User: The target is a DUF4372 domain-containing protein from the PVC group of bacteria: MTRTKIEVQPALVRRISGLDDLARILFPDNRDHRRVFIAIWVELKYADGQFVQSFSHLPTSHGFSERVLEIVRAKLKRMGVLKRVSHFSPCHGHTGGWTFSERLAGCLVTLATAVRTARVPSGRKTDEQKDRDSILYV
The starting nanobody is: QVQLQESGGGLVQPGGSLRLSCAASGSTFSLYAMGWYRQVPGKERELVATIYRNGFPFFADSARGRFTISRGNAKNTVYLQMNNLKPEDTAVYYCWSLESRYTPEHTWGQGTQVTVSS

Structure prediction before any mutation:
Amino acid sequence: MTRTKIEVQPALVRRISGLDDLARILFPDNRDHRRVFIAIWVELKYADGQFVQSFSHLPTSHGFSERVLEIVRAKLKRMGVLKRVSHFSPCHGHTGGWTFSERLAGCLVTLATAVRTARVPSGRKTDEQKDRDSILYV
Amino acid sequence: QVQLQESGGGLVQPGGSLRLSCAASGSTFSLYAMGWYRQVPGKERELVATIYRNGFPFFADSARGRFTISRGNAKNTVYLQMNNLKPEDTAVYYCWSLESRYTPEHTWGQGTQVTVSS
Repeated sequence: MTRTKIEVQPALVRRISGLDDLARILFPDNRDHRRVFIAIWVELKYADGQFVQSFSHLPTSHGFSERVLEIVRAKLKRMGVLKRVSHFSPCHGHTGGWTFSERLAGCLVTLATAVRTARVPSGRKTDEQKDRDSILYV
Repeated sequence: QVQLQESGGGLVQPGGSLRLSCAASGSTFSLYAMGWYRQVPGKERELVATIYRNGFPFFADSARGRFTISRGNAKNTVYLQMNNLKPEDTAVYYCWSLESRYTPEHTWGQGTQVTVSS
């Protein structure tokens, strides 16, 4: 059973300016995993439709092992950064592959909303504020 | 069908510089990726640097800050500029190319010797 963890320090998150900073947050303990993450991200970012069937060239092209690729890819899937999907094309039909997932970003927005909402005292809210809170909790 | 020709290797003193070149023939399209590995006798090959068709480079830790990699605009040619060379950089340097992201087969050159010695 593999646990996933993200480095969440407010000063670090506030200073994110690029992919290297994101990599340090997502893979704080392992430089080799950060290298693999960046390779995967760049490969997807510049692929047509941001879809790739395979990352199989990356081990040789970047000098890391197939095992490390599998570990990092699995972690990114569990975190909700990547997802496996079927992609239809006229030439190939339905093919399995990888694309970006919105799940992590969506979860973080939900968490941020909850943190903000939970600190507002219910006994001091106006009726309008209470209505807004019920919508957010639906 | 892609064939790679390396050049630019040789003997250089510590702290010196060399520029390796690798020209690819046998393809009318820009190759998806090109790069360099090196091998010290008795050790496994190791990555030095990679450059993609769009110009995006990647470097091994041992090369960062000292080496740069570039591609020729009109040709499938890759250059490795090696500065501040150390004896530990002594190796056979192999050019490689990848024609397409969908083909897992890398093409390798025959290698060029780099020797850093006083």
Where do they meet?

Model: On a largely helical site spanning target Arg31 to Gly63, with charged, hydrophobic and polar patches. Numbering runs sequentially along each chain, without an antibody scheme. All structures and binding outcomes here are computed, not measured. Each mutant carries swaps in the nanobody and is compared with the template, the best design so far.

User: What happens with serine in place of Tyr52, arginine in place of Trp96 and glutamine in place of Arg101?

Model: Predicted affinity is far lower, with no reliable pose. In the template, CDR2's Tyr52 lies against target His57 and hydrogen-bonds to His62, while in CDR3, Trp96 rests on target Ser61 and Arg101 forms a salt bridge with target Glu43. Serine lacks the ring and glutamine the charge, but their effects cannot be separated.

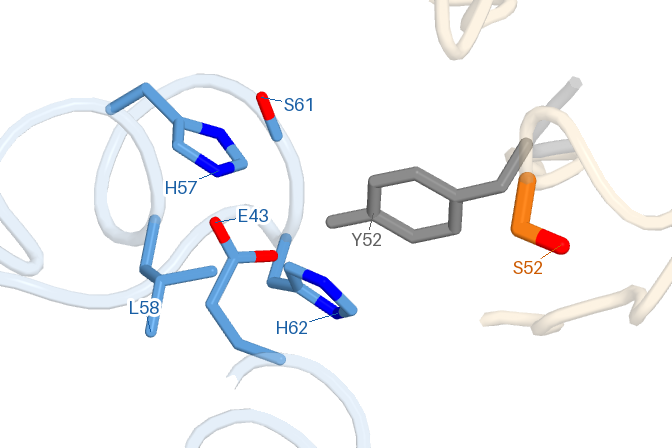
Serine in place of Tyr52, overlaid on the template's pose near target His57 and His62, with the old side chain gray, the new orange and target residues blue. Only one of the repeated predictions is pictured each time, with dashes for its possible hydrogen bonds; the description keeps to bonds found in a majority of the models.

User: And tryptophan in place of Phe58, isoleucine in place of Arg101 and serine in place of His106?

Model: The calculation strongly disfavors this mutant and cannot place it confidently. CDR2's Phe58 fits against target Ile38, Ala39, Val42 and His62, where tryptophan may be too bulky. Isoleucine cannot form a salt bridge, and serine may fall short of target Ser61, which CDR3's His106 hydrogen-bonds to.

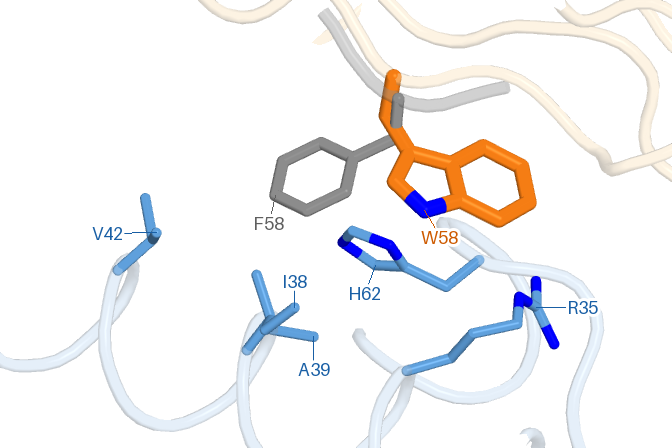
Tryptophan in place of Phe58, overlaid on the template's pose near target Ile38, Val42 and His62.

User: What about glutamate in place of Phe56, serine in place of Phe58 and leucine in place of Trp96?

Model: By the model, it is much less likely to bind, and its position is uncertain. Both phenylalanines cover target Val42, a hydrophobic surface that probably suits charged or small polar groups poorly.

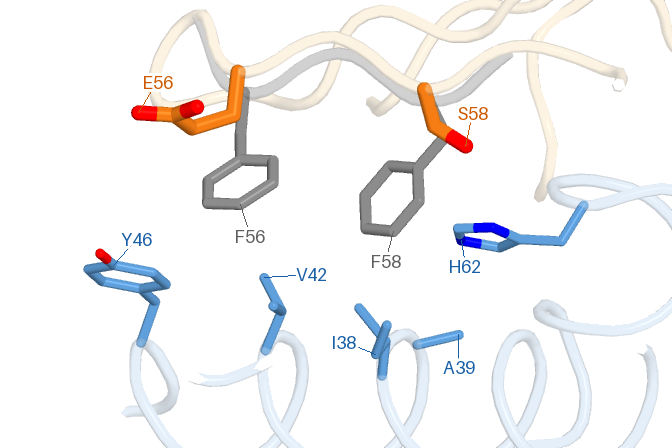
Serine in place of Phe58 and glutamate in place of Phe56, overlaid on the template's pose near target Ile38 and Val42.

User: Histidine in place of Asn54, alanine in place of Pro104 and aspartate in place of Glu105?

Model: Predicted affinity is higher, and this becomes the template. In CDR2, Asn54 only grazes target Tyr46, whereas histidine packs its ring against it, a plausible but unisolated benefit. In CDR3, Ala104 brushes target His57 as well as Ser56, and position 105 makes no lasting contact either way.

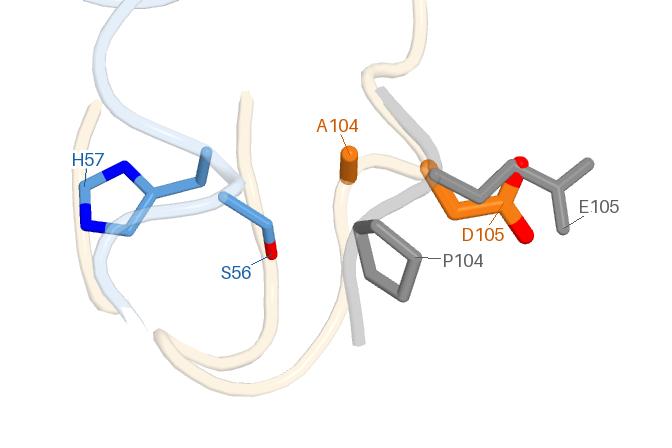
Alanine in place of Pro104 and aspartate in place of Glu105, with target Ser56 and His57.

User: Tyrosine in place of His54, valine in place of Phe58 and tyrosine in place of Arg101?

Model: This mutant is heavily disfavored by the calculation, leaving no trustworthy pose. The template's Arg101 pairs with target Glu43 and hydrogen-bonds to the backbone there and at Tyr46. Neutral tyrosine is unlikely to reproduce that network, and valine offers less surface than Phe58.

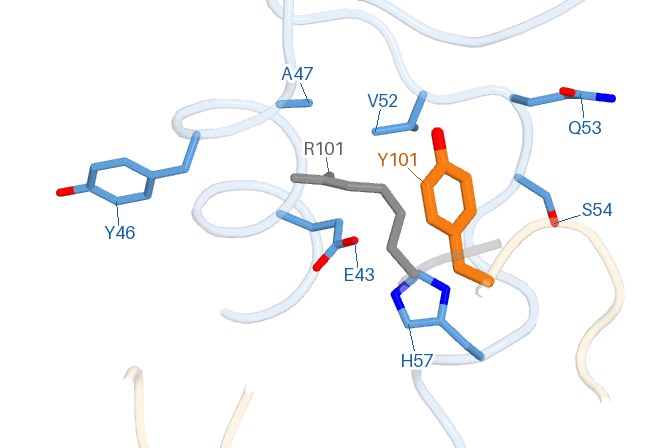
Tyrosine in place of Arg101, with target Glu43, Tyr46 and Ala47.

User: Phenylalanine in place of Tyr32, asparagine in place of Thr50 and tyrosine in place of Arg101?

Model: Binding is far less likely, by the model, and no clear pose emerges. Phenylalanine lacks the hydroxyl that CDR1's Tyr32 offers target Glu43, so that acid loses both its partners. Asparagine may also disturb the hydrogen bond from CDR2's Thr50 to target Ser61's backbone.

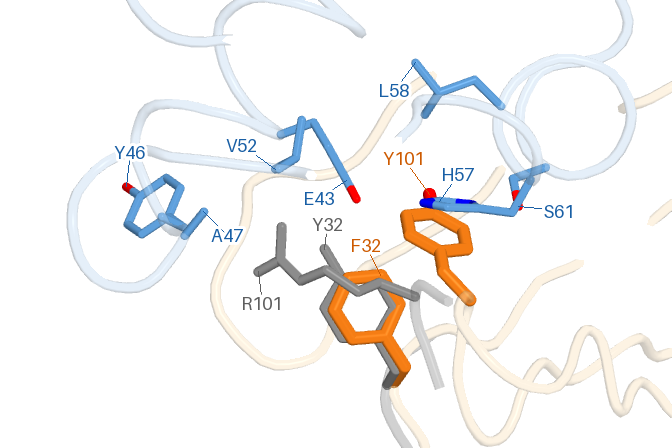
Tyrosine in place of Arg101 and phenylalanine in place of Tyr32, overlaid on the template's pose near target Glu43.

User: Tryptophan in place of Phe56, leucine in place of Phe59 and phenylalanine in place of Leu98?

Model: Predicted affinity falls sharply, without a dependable pose. Phe56 sits on target Val42 and CDR3's Leu98 on target His57, so larger side chains may crowd them. CDR2's Phe59 only skims target Arg35.

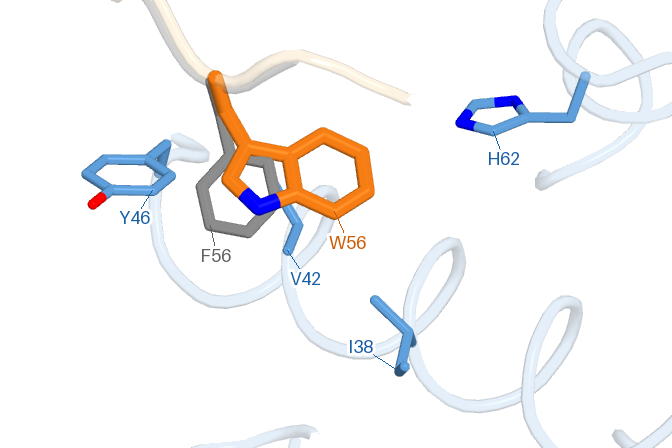
Tryptophan in place of Phe56, with target Val42 and Tyr46.

User: Isoleucine in place of Phe58, phenylalanine in place of Trp96 and asparagine in place of Arg101?

Model: The calculation disfavors it. Ile58 keeps target His62 but loses Ile38, Ala39 and Val42, and Phe96 hardly reaches target Ser61. Asn101 hydrogen-bonds to target Glu43 without a salt bridge. The shorter side chains seem to thin the interface, despite a new contact between framework Leu47 and target Gly63.

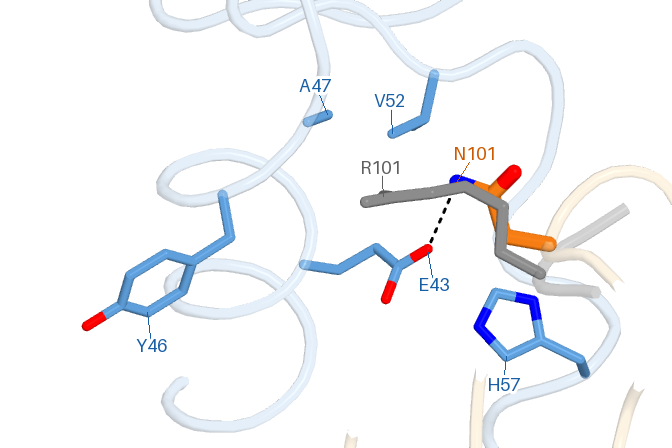
Asparagine in place of Arg101, with target Glu43, Tyr46 and Ala47.

User: Asparagine in place of Tyr32, tyrosine in place of Phe58 and lysine in place of Arg101?

Model: It is much less likely to bind, by the model, with no settled pose. Lysine keeps the charge but lacks arginine's fan of hydrogen-bond donors. Asparagine may not reach target Glu43, and tyrosine adds a hydroxyl near a hydrophobic patch. Any of these could be responsible.

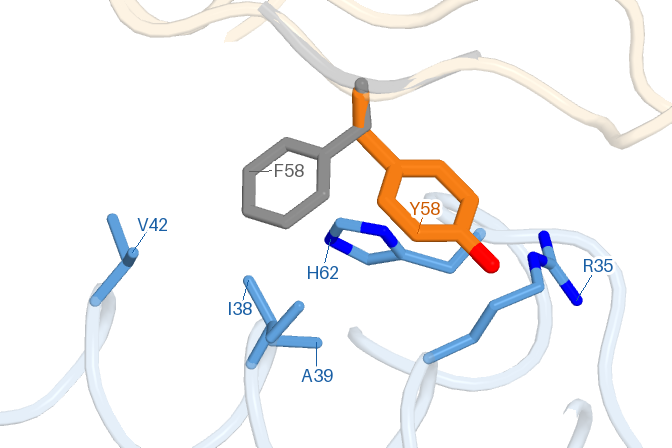
Tyrosine in place of Phe58, overlaid on the template's pose near target Ile38, Val42 and His62.

User: Glutamate in place of Tyr32, leucine in place of Phe56 and threonine in place of Phe59?

Model: Predicted affinity is much lower, and the pose is unresolved. Glutamate would put a negative charge beside target Glu43, probably replacing a hydrogen bond with repulsion. Leucine may also cover target Val42 less well.

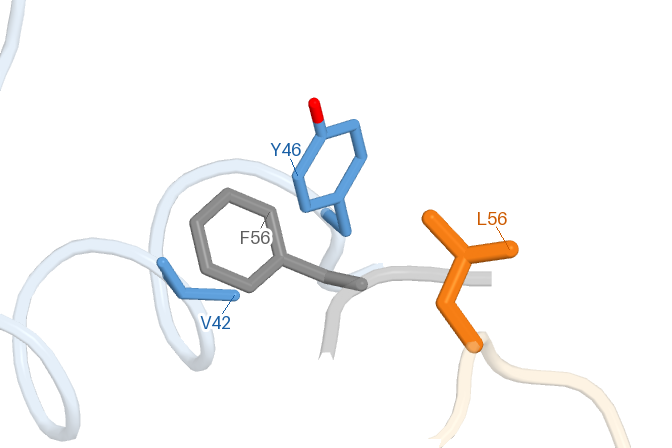
Leucine in place of Phe56, with target Val42 and Tyr46.

User: Isoleucine in place of Ser30, glutamate in place of Pro57 and asparagine in place of Tyr102?

Model: The calculation favors this mutant, making it the template. None of the old residues steadily touches the target, and of the new ones only CDR3's Asn102 brushes it, at Gln53. Elsewhere, target Arg35 gains a hydrogen bond with Phe59's backbone and a salt bridge with framework Asp61. The benefit may be indirect, perhaps through a shift in CDR2.

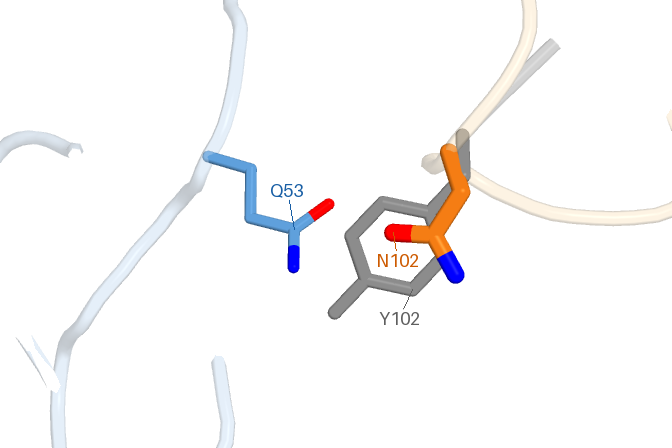
Asparagine in place of Tyr102, with target Gln53.

User: Asparagine in place of Arg53, phenylalanine in place of His54 and lysine in place of Glu99?

Model: Predicted affinity is essentially unchanged, so the template stays. Positions 53 and 99 remain out of steady contact. Phe54 keeps target Tyr46 and adds Val42, while Asn102 hydrogen-bonds to the target backbone at Gln53 and Ser54. Why these additions bring no gain is unclear.

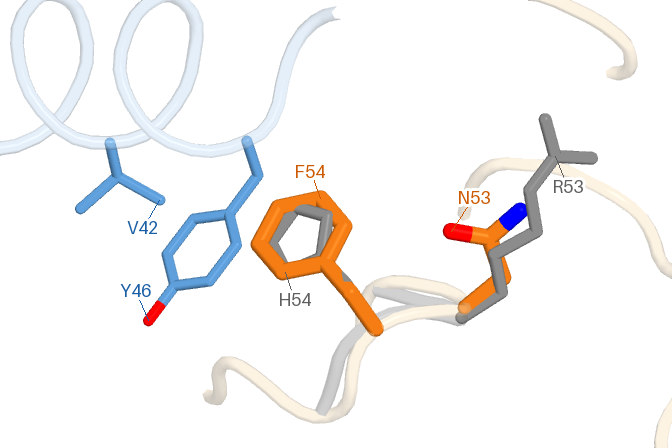
Phenylalanine in place of His54 and asparagine in place of Arg53, with target Val42 and Tyr46.

User: Histidine in place of Tyr32, valine in place of His54 and tyrosine in place of Leu98?

Model: By the model, binding is less likely. His32 still hydrogen-bonds to target Glu43 but no longer packs against it. Val54 and Tyr98 keep target Tyr46 and His57, respectively. Neighbors shift, however: Tyr52 trades target His57 for Val42, Phe58 trades target Arg35 for Ile38, and Arg101 leaves target Ala47, suggesting a poorer fit.

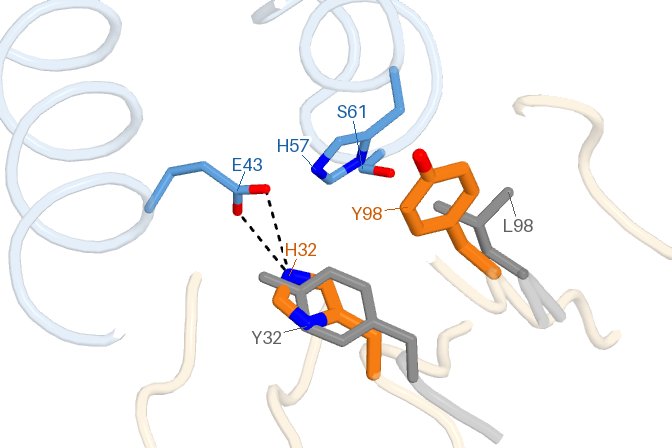
Histidine in place of Tyr32 and tyrosine in place of Leu98, with target Glu43 and His57.

User: Asparagine in place of Phe58, tyrosine in place of Phe59 and tyrosine in place of His106?

Model: Predicted affinity is lower. Phe58 now rests on target Arg35 and His62, but asparagine keeps only His62, and Tyr59 loses the backbone bond to Arg35. Tyr106 still packs against target His57 and Thr60 and hydrogen-bonds to the target backbone, while Tyr52 leaves His57. Releasing Arg35 may outweigh the new bonds.

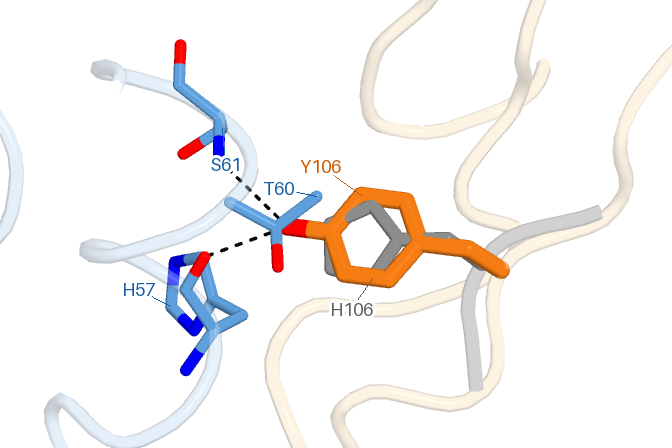
Tyrosine in place of His106, with target His57, Thr60 and Ser61.

User: Threonine in place of Trp96, serine in place of Asn102 and arginine in place of His106?

Model: The calculation strongly disfavors it and finds no convincing pose. The rings of Trp96 and His106 cover target His57, Thr60 and Ser61 between them, which small threonine and flexible, charged arginine probably cannot match.

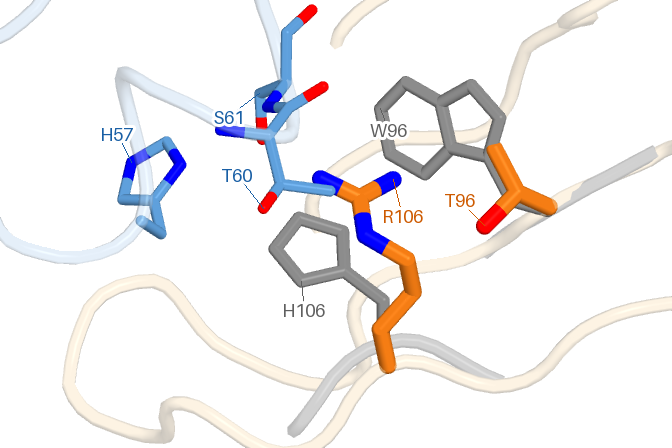
Arginine in place of His106 and threonine in place of Trp96, overlaid on the template's pose near target Thr60 and Ser61.

User: Leucine in place of Tyr32, threonine in place of Tyr52 and asparagine in place of Leu98?

Model: This mutant is far less likely to bind, by the model, and its placement is unreliable. Leucine cannot hydrogen-bond to target Glu43, and the other swaps remove hydrophobic surface that packs against target His57.

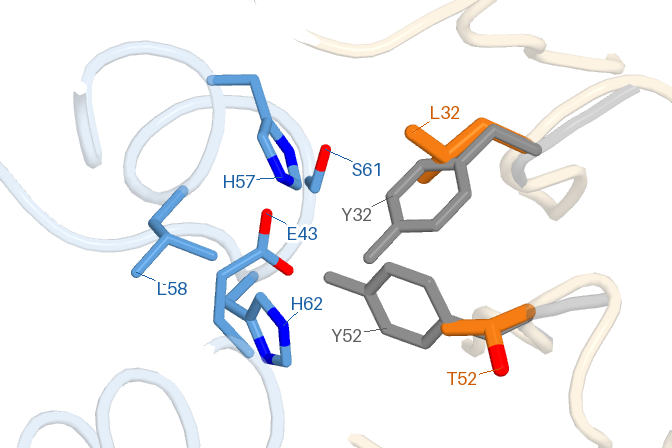
Threonine in place of Tyr52 and leucine in place of Tyr32, overlaid on the template's pose near target Glu43, His57 and His62.

User: Which design is best overall?

Model: The template carrying Ile30, His54, Glu57, Asn102, Ala104 and Asp105, with a confidently modelled interface and far higher predicted affinity than the start: QVQLQESGGGLVQPGGSLRLSCAASGSTFILYAMGWYRQVPGKERELVATIYRHGFEFFADSARGRFTISRGNAKNTVYLQMNNLKPEDTAVYYCWSLESRNTADHTWGQGTQVTVSS

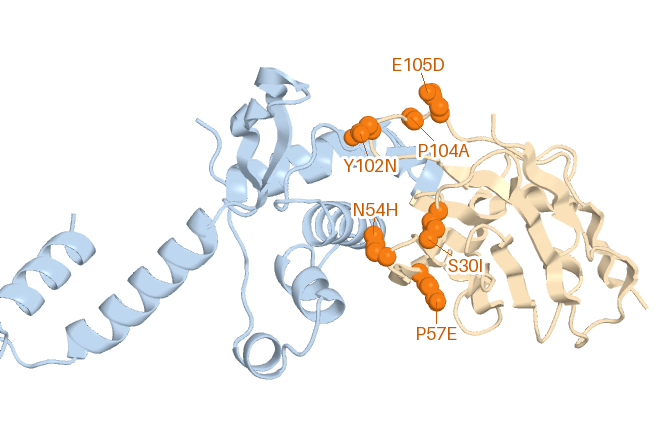
The whole final complex, target pale blue and nanobody pale orange, with side chains that differ from the start as orange spheres.

User: What does this target want from a binder?

Model: The swaps come in groups, so individual preferences are inferences. The predictions favor Arg101 and Tyr32 at target Glu43, supplying positive charge and hydrogen bonds. They favor phenylalanines at 56 and 58, against target Val42, Arg35 and His62, and histidine or phenylalanine at 54, against target Tyr46.

Target His57 to His62 suits packing combined with hydrogen bonds, from Thr50, Tyr52, Trp96, Leu98 and His106, backed by the untested framework residues Tyr37, Leu47 and Trp108. Acidic Asp61 complements target Arg31 and Arg35, and Phe59's backbone also holds Arg35.

The favored changes lie at the interface's edge or outside it. Avoid shrinking or enlarging the central side chains, removing Arg101 or putting an acid beside target Glu43: the calculation disfavors every mutant that does so.